# Nanobody substitutions against Repressor

The target is Repressor: MSAILTPTKGESLLLHRRRKNLNQIEAAKEYDVHVDKYRDWEADRRLDDQPRRHLGELKPHEVCFLLRRRAGKTQREVAAALGCTRLWVIQMEDGKAPVERLREYWNI

Starting nanobody, numbered sequentially along its chain: EVQLVESGGGLVQPGGSLRLSCAASGFTASNDQMSWVRQAPGKGLEWIGTIDFEDTIDYNPSLKSLVTISRDNSKNTLYLQMNSLRAEDTATYYCAAQEMKKDKSGFTPKDYWGQGTTVTVSS

Co-folded model of the target and the binder:
Amino acid sequence: MSAILTPTKGESLLLHRRRKNLNQIEAAKEYDVHVDKYRDWEADRRLDDQPRRHLGELKPHEVCFLLRRRAGKTQREVAAALGCTRLWVIQMEDGKAPVERLREYWNI
Amino acid sequence: EVQLVESGGGLVQPGGSLRLSCAASGFTASNDQMSWVRQAPGKGLEWIGTIDFEDTIDYNPSLKSLVTISRDNSKNTLYLQMNSLRAEDTATYYCAAQEMKKDKSGFTPKDYWGQGTTVTVSS
């Protein structure tokens, strides 16, 4: 029952930005706000006037990325648990490598 | 305390239509979205769509032509209309809600799930 997640508004901004390969300064310009405000939005630190991006279906690598962030784990910690390099975890979370080991780790 | 109860499942013939309901209670103004998710026998969870508190809806693109999500605010009830049902739509359908809880570092999501309602499309 916990194998799929619904993104928060902040997580929707984060994933939208990652899909576009933007840094936070660049993304803040899309909303005409200071980067500090955008960072607060992305982190769910403030909810007032926080925008939502409609992502459609989340990709498996995006779900794995969010699950790690929600668990408070670093990519290094996950790599150690998998017995692989940190780079490999980065590539799986970016959708640049097959994600099956990571999906098995998160039981999704 | 948030409670979600799905209903409207049952047996339906291929090509048929069905409307599922999710009765919600215990929500506060801080809740910002509700979702429908399904699980076919022996398969993983499949996201169907999400509606926020402003009634903006985000759909799974592979299902968008087959489903419609709506909400009746006076009854605090979320609906899933399904049309042109096929055998592969046989699944348990779950309603989910997300409430944002304030903590020291900001807001943290708390997810609530119903028990599900089963839809069987006869083969």

All structures and binding outcomes here are computational predictions, not experimental measurements.

## Arginine in place of Asp32, glutamine in place of Ser35

Q: Is this design a weaker or stronger partner for the target than the start?

A: Weaker, by prediction, so the start remains the incumbent. In CDR1, Asp32 has no stable target contact and Ser35 only grazes the target's Thr6. The new design cannot be placed reliably, so contacts do not explain the loss.

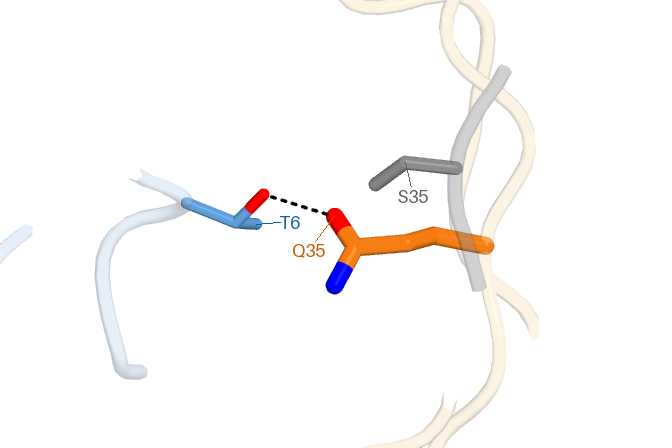
Glutamine (orange) in place of Ser35 (gray), with the target's Thr6 (blue). Dashes in these pictures mark polar contacts in a single prediction; the description keeps to bonds found in a majority of the models.

## Leucine in place of Met100

Q: Does this substitution raise binding?

A: It doesn't; it lowers predicted binding. Met100, in CDR3, rests against the target's Thr8, Asp44 and Leu47. No dependable model emerges with leucine, but its shorter, branched side chain may fit that surface less well than flexible methionine.

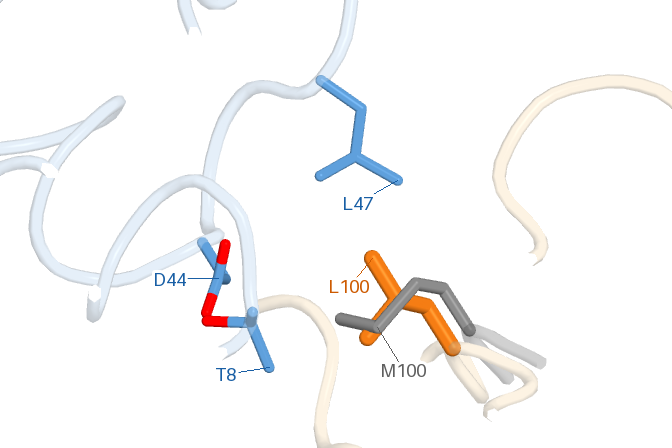
Leucine in place of Met100, with the target's Thr8, Asp44 and Leu47.

## Tyrosine in place of Phe53, proline in place of Ile57

Q: Is this CDR2 pair an upgrade over the incumbent?

A: Yes, a large predicted upgrade, and both substitutions carry forward. Position 53 gives up a faint contact with the target's Lys9, while proline merely brushes the target's Arg52 and His54. Nearby, however, binder Asp52 now lies against that arginine and binder Thr56 gains a backbone hydrogen bond to it. Proline may stiffen the loop in a useful shape, though neither substitution is tested alone.

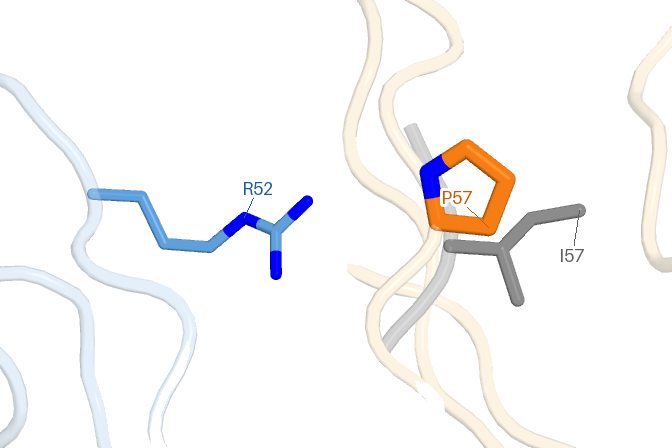
Proline in place of Ile57, with the target's Arg52.

## Serine in place of Thr56, lysine in place of Gly106

Q: Would you expect these substitutions to loosen the binder's hold?

A: No, the modelled hold is about the same, and the incumbent stays. In CDR2, serine keeps the backbone hydrogen bond to the target's Arg52 and trades packing against its His54 for another backbone bond. In CDR3, lysine settles against the target's Arg45, but binder Phe107 loses packing with the target's Asp44. Gains and losses may cancel.

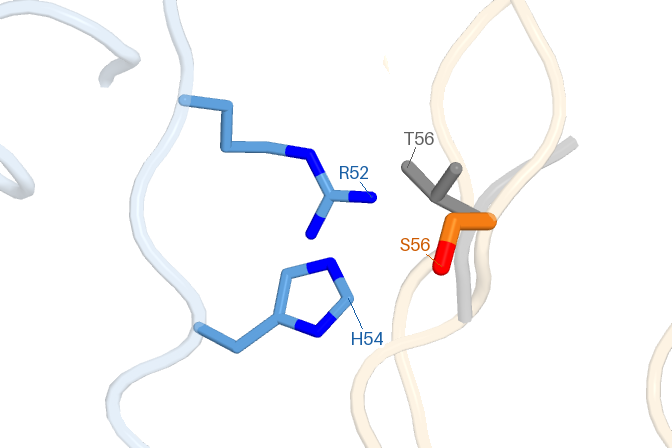
Serine in place of Thr56, with the target's Arg52 and His54.

## Asparagine in place of Tyr53, tyrosine in place of Asp58

Q: What is the expected binding outcome relative to the incumbent?

A: Likely much impaired. Asp58, in CDR2, hydrogen-bonds to the target's backbone at Leu55 and Gly56. Tyrosine lies against the target's Arg52 and His54 but forfeits those bonds, and binder Asp52 and Thr56 lose contacts with that arginine. Asn53 only skims the target's Lys9. The missing backbone bonds are a plausible cause.

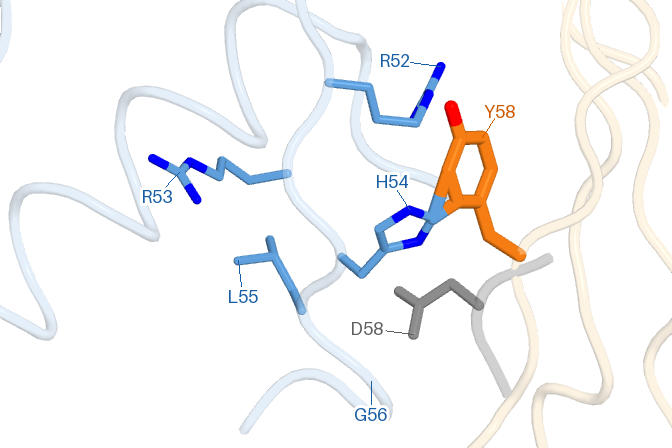
Tyrosine in place of Asp58, with the target's Arg52 through Gly56.

## Serine in place of Thr56, leucine in place of Phe107

Q: Would the nanobody bind better or worse after these substitutions?

A: Far worse, the prediction says. Phe107, in CDR3, shares a backbone hydrogen bond with the target's Asp44 and nestles against that residue, Arg45 and Leu47. The new complex is too uncertain to interpret. Since Ser56 is tolerated in an earlier pairing, losing the broad aromatic ring is the likelier cause.

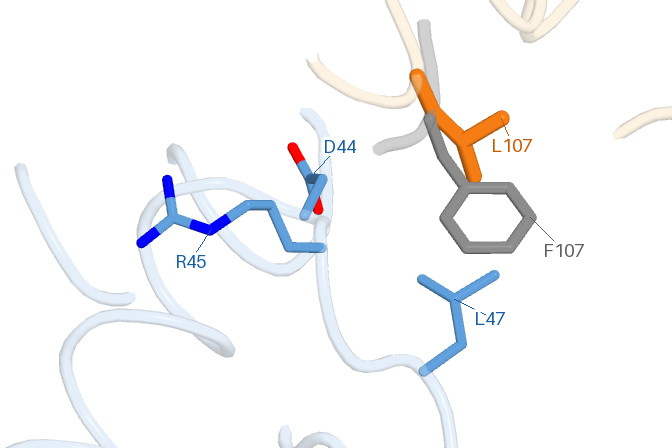
Leucine in place of Phe107, with the target's Asp44, Arg45 and Leu47.

## Aspartate in place of Ser105, lysine in place of Gly106

Q: Does this CDR3 pair make a weaker or stronger partner?

A: Stronger, by prediction, and this design becomes the incumbent. Lysine's long side chain rests against the target's Arg45, which glycine hardly reaches, although binder Phe107 again loses packing with the target's Asp44. Aspartate, like serine, only grazes that arginine. Its negative charge may make the two neighbouring positive charges easier to accommodate.

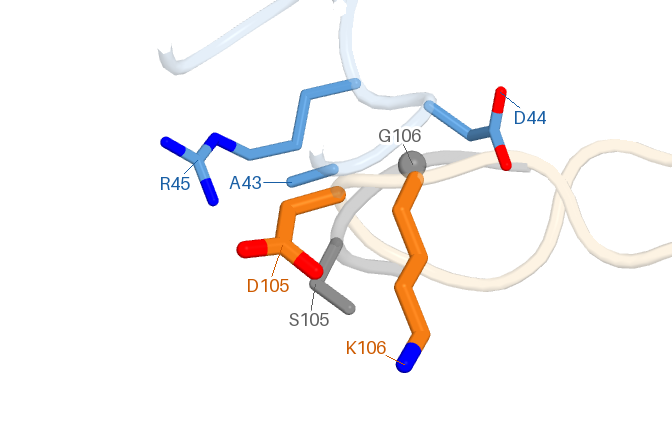
Aspartate in place of Ser105 and lysine in place of Gly106, with the target's Ala43, Asp44 and Arg45.

## Aspartate in place of Ile51

Q: Does this CDR2 substitution raise binding?

A: No, computed binding falls. Isoleucine has only marginal contact with the target's Arg52, and aspartate makes no lasting contact despite its complementary charge. The interface explains little; perhaps the hydrophobic side chain supports the loop from within.

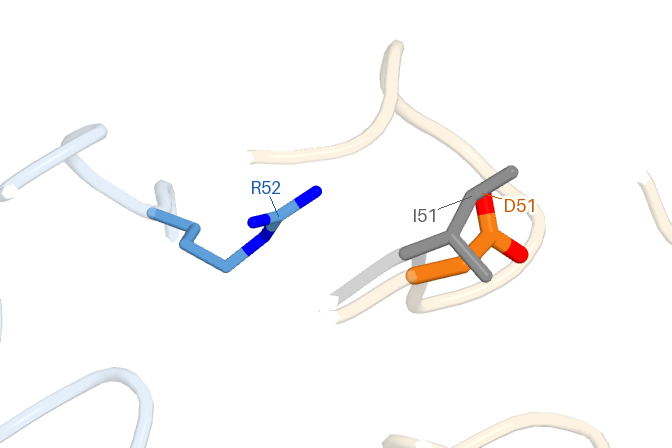
Aspartate in place of Ile51, with the target's Arg52.

## Proline in place of Asn31

Q: Is this CDR1 substitution an upgrade for binding?

A: No, it is predicted to be a sideways move and is not kept. Asn31 leans on the target's Leu47. Proline gives that up, while binder Asp32 gains a salt bridge to the target's Lys9, possibly compensating.

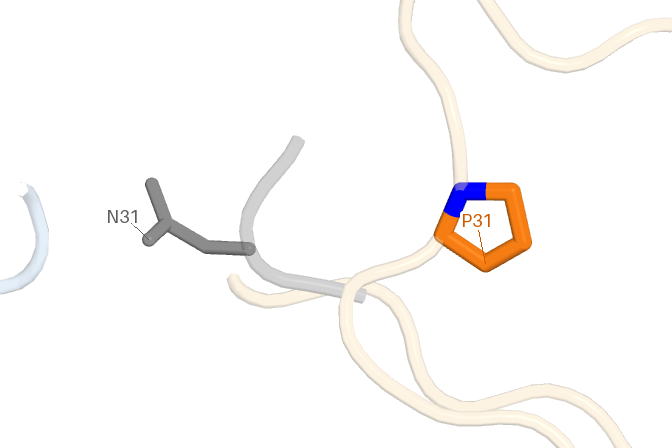
Proline in place of Asn31, with the old binder overlaid on the new pose and no target residue near enough to draw.

## Glutamate in place of Ile51, leucine in place of Thr56

Q: Would you expect this CDR2 pair to loosen the hold?

A: Yes, the modelled hold loosens greatly. Leu56 makes backbone hydrogen bonds to the target's Arg52 and His54, but Glu51 finds no stable partner, and binder Asp52 loses its packing against that arginine. An acid at position 51 may again unsettle the loop, though leucine could share the blame.

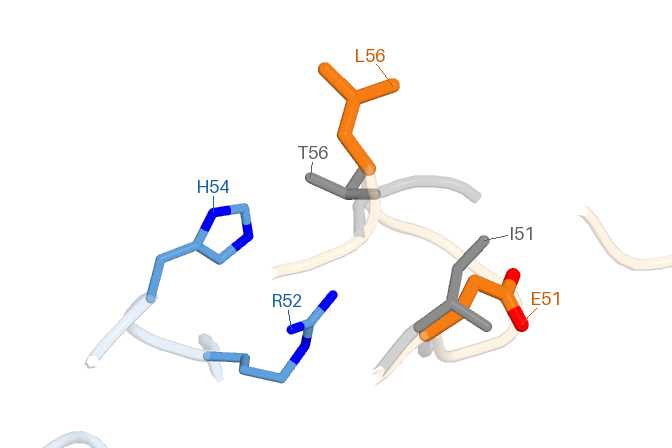
Glutamate in place of Ile51 and leucine in place of Thr56, with the target's Arg52 and His54.

## Serine in place of Asn31, leucine in place of Pro57

Q: How is binding expected to compare with the incumbent's?

A: Likely far weaker. Serine loses asparagine's contact with the target's Leu47. Leucine adds a backbone hydrogen bond to the target's His54, but binder Thr56 loses its own to the target's Arg52. Because the Leu47 contact seems dispensable in the Pro31 design, suspicion falls on removing proline's constraint from CDR2.

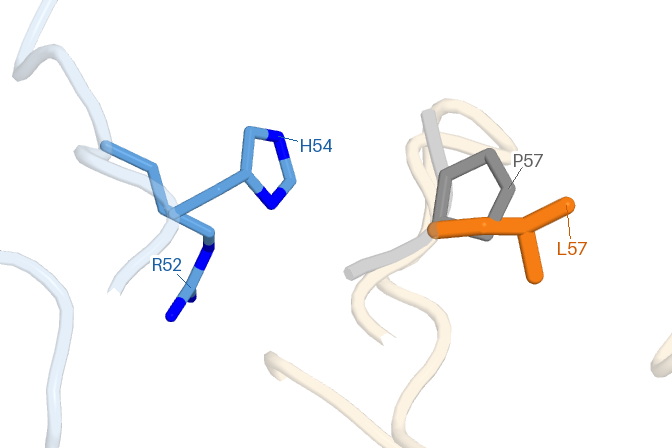
Leucine in place of Pro57, with the target's Arg52 and His54.

## Serine in place of Asp52, leucine in place of Asp58

Q: Would binding be better or worse with this CDR2 pair?

A: Much worse, as computed. Serine gives up the salt bridge and packing with the target's Arg52. Leucine contacts the target's Arg52 and His54, but its side chain cannot hydrogen-bond to the backbone at Leu55 and Gly56. New contacts elsewhere, including a salt bridge from binder Asp111 to the target's Arg70, apparently cannot compensate.

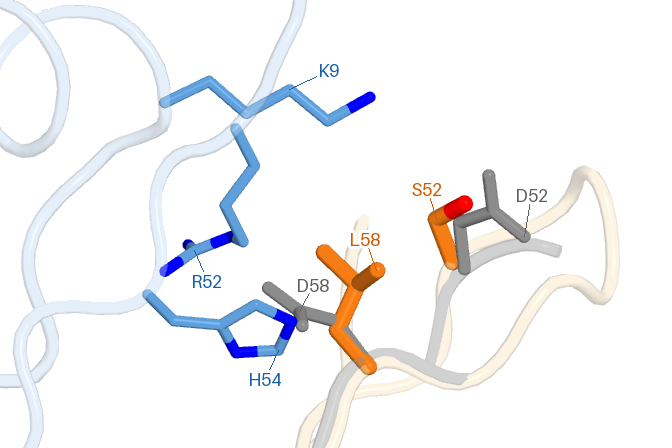
Serine in place of Asp52 and leucine in place of Asp58, with the target's Lys9, Arg52 and His54 and the old binder overlaid on the new pose.

## Isoleucine in place of Pro57, glutamate in place of Gln98

Q: Is this design a weaker or stronger partner?

A: Far weaker, by prediction. Gln98, in CDR3, hydrogen-bonds to the target's Thr6 backbone and sits against its Thr8. The new design has no trustworthy placement. Glutamate lacks glutamine's hydrogen-bond donor and isoleucine may relax CDR2, so either could contribute.

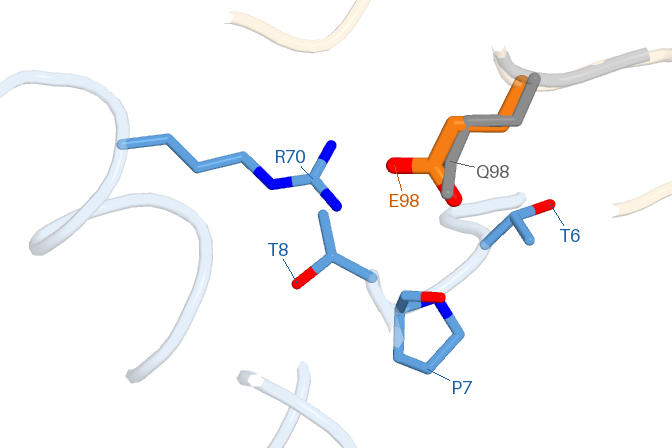
Glutamate in place of Gln98, overlaid on the earlier design's pose, with the target's Thr6, Pro7, Thr8 and Arg70.

## Asparagine in place of Phe107

Q: Does this CDR3 substitution raise binding?

A: It doesn't; predicted binding drops. Asparagine keeps the backbone hydrogen bond with the target's Asp44, adds another bond to that backbone and still meets the target's Leu47. Packing against the target's Arg45 disappears, however, suggesting that the ring is worth more than an extra polar contact.

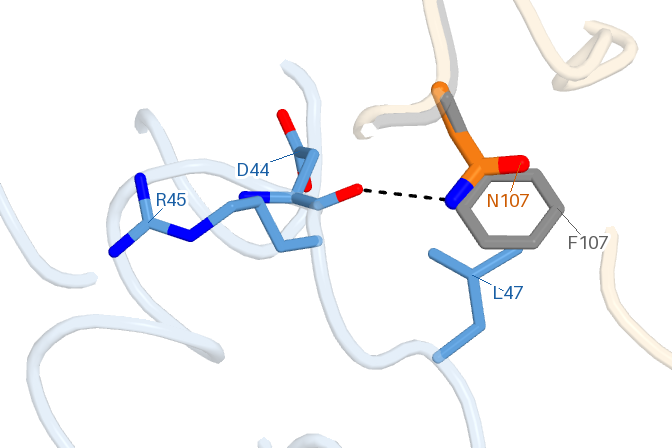
Asparagine in place of Phe107, with the target's Asp44, Arg45 and Leu47.

## Serine in place of Thr56

Q: Is this substitution alone an upgrade over the incumbent?

A: Yes, it is a predicted upgrade and is kept. Threonine rests against the target's His54, whereas serine makes both a backbone and a side-chain hydrogen bond with it, retaining the bond to the target's Arg52. Binder Glu54 also gains a salt bridge to the target's Lys9. Dropping the methyl may free the hydroxyl to orient better. Context seems to matter: the earlier Ser56 and Lys106 design, which shows no gain, lacks only Asp105.

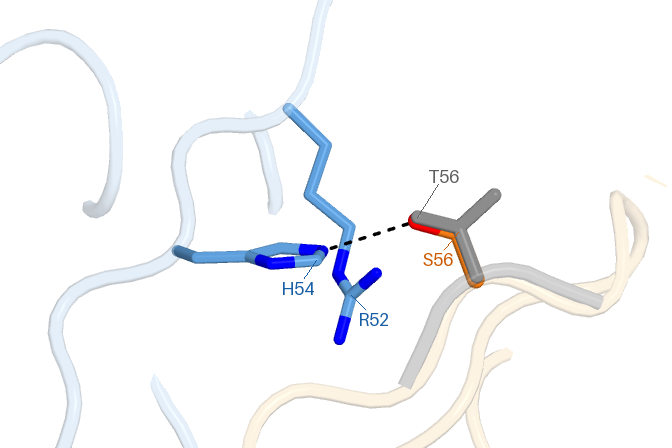
Serine in place of Thr56, with the target's Arg52 and His54.

## Tryptophan in place of Asp52, tyrosine in place of Asp58

Q: Would you expect these substitutions to loosen the hold?

A: Yes, the predicted hold loosens sharply. Tryptophan covers the target's Lys9, Arg52 and His54 but sacrifices aspartate's salt bridge, while tyrosine loses the bonds to the target's Leu55 and Gly56 backbone. Binder Asp55 picks up a salt bridge to the arginine, but binder Gln33 and Thr50 lose their hydrogen bonds to it. Bulk seems a poor replacement for this polar network.

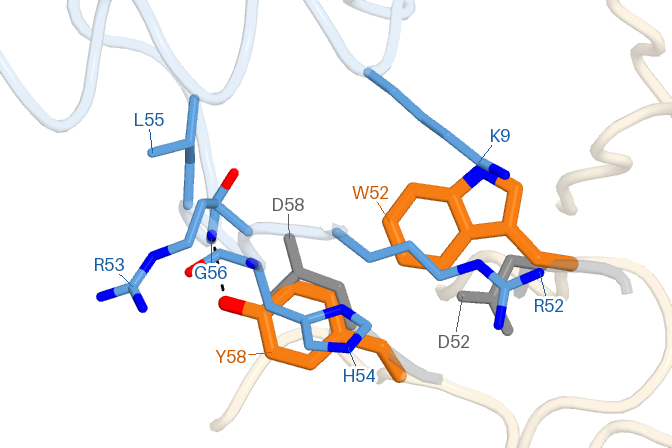
Tryptophan in place of Asp52 and tyrosine in place of Asp58, with the target's Lys9 and Arg52 through Gly56.

## What this target wants from a binder

The best design carries Tyr53, Ser56, Pro57, Asp105 and Lys106. Its interface is modelled with confidence, and it is predicted to bind far better than the start.

Final sequence: EVQLVESGGGLVQPGGSLRLSCAASGFTASNDQMSWVRQAPGKGLEWIGTIDYEDSPDYNPSLKSLVTISRDNSKNTLYLQMNSLRAEDTATYYCAAQEMKKDKDKFTPKDYWGQGTTVTVSS

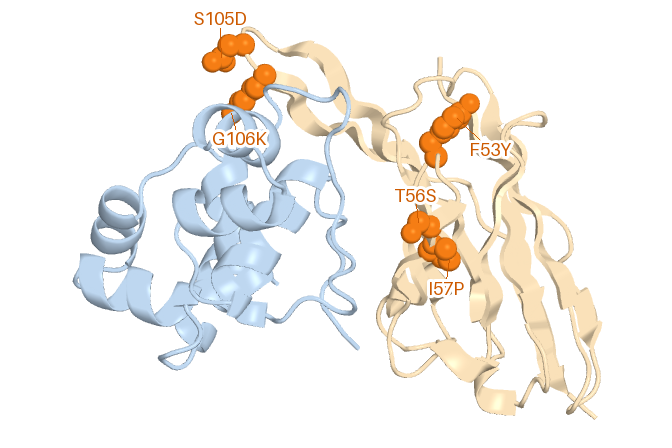
The final complex, with the target pale blue, the binder pale orange and side chains that differ from the start as orange spheres.

Along the target's Arg52 to Gly56 loop, the predictions favor a CDR2 with small polar side chains: Asp52 for the salt bridge, and Ser56 and Asp58 for hydrogen bonds. They also favor Ile51 and Pro57, probably for loop shape. The evidence for binder positions 52, 57 and 58 comes only from paired substitutions.

Around the target's Asp44, Arg45 and Leu47, they favor a CDR3 with flexible Met100, aromatic Phe107, and Asp105 together with Lys106. Binder Gln33 and Gln98 hydrogen-bond to the target's N-terminal backbone, while framework Val37, Leu45 and Trp113, never varied, offer the target's Ile4 a hydrophobic surface.

The predictions argue against acids at binder position 51, leucine at 100, removing the ring at 107, and trading the hydrogen bonds of Asp58 for hydrophobic or aromatic bulk.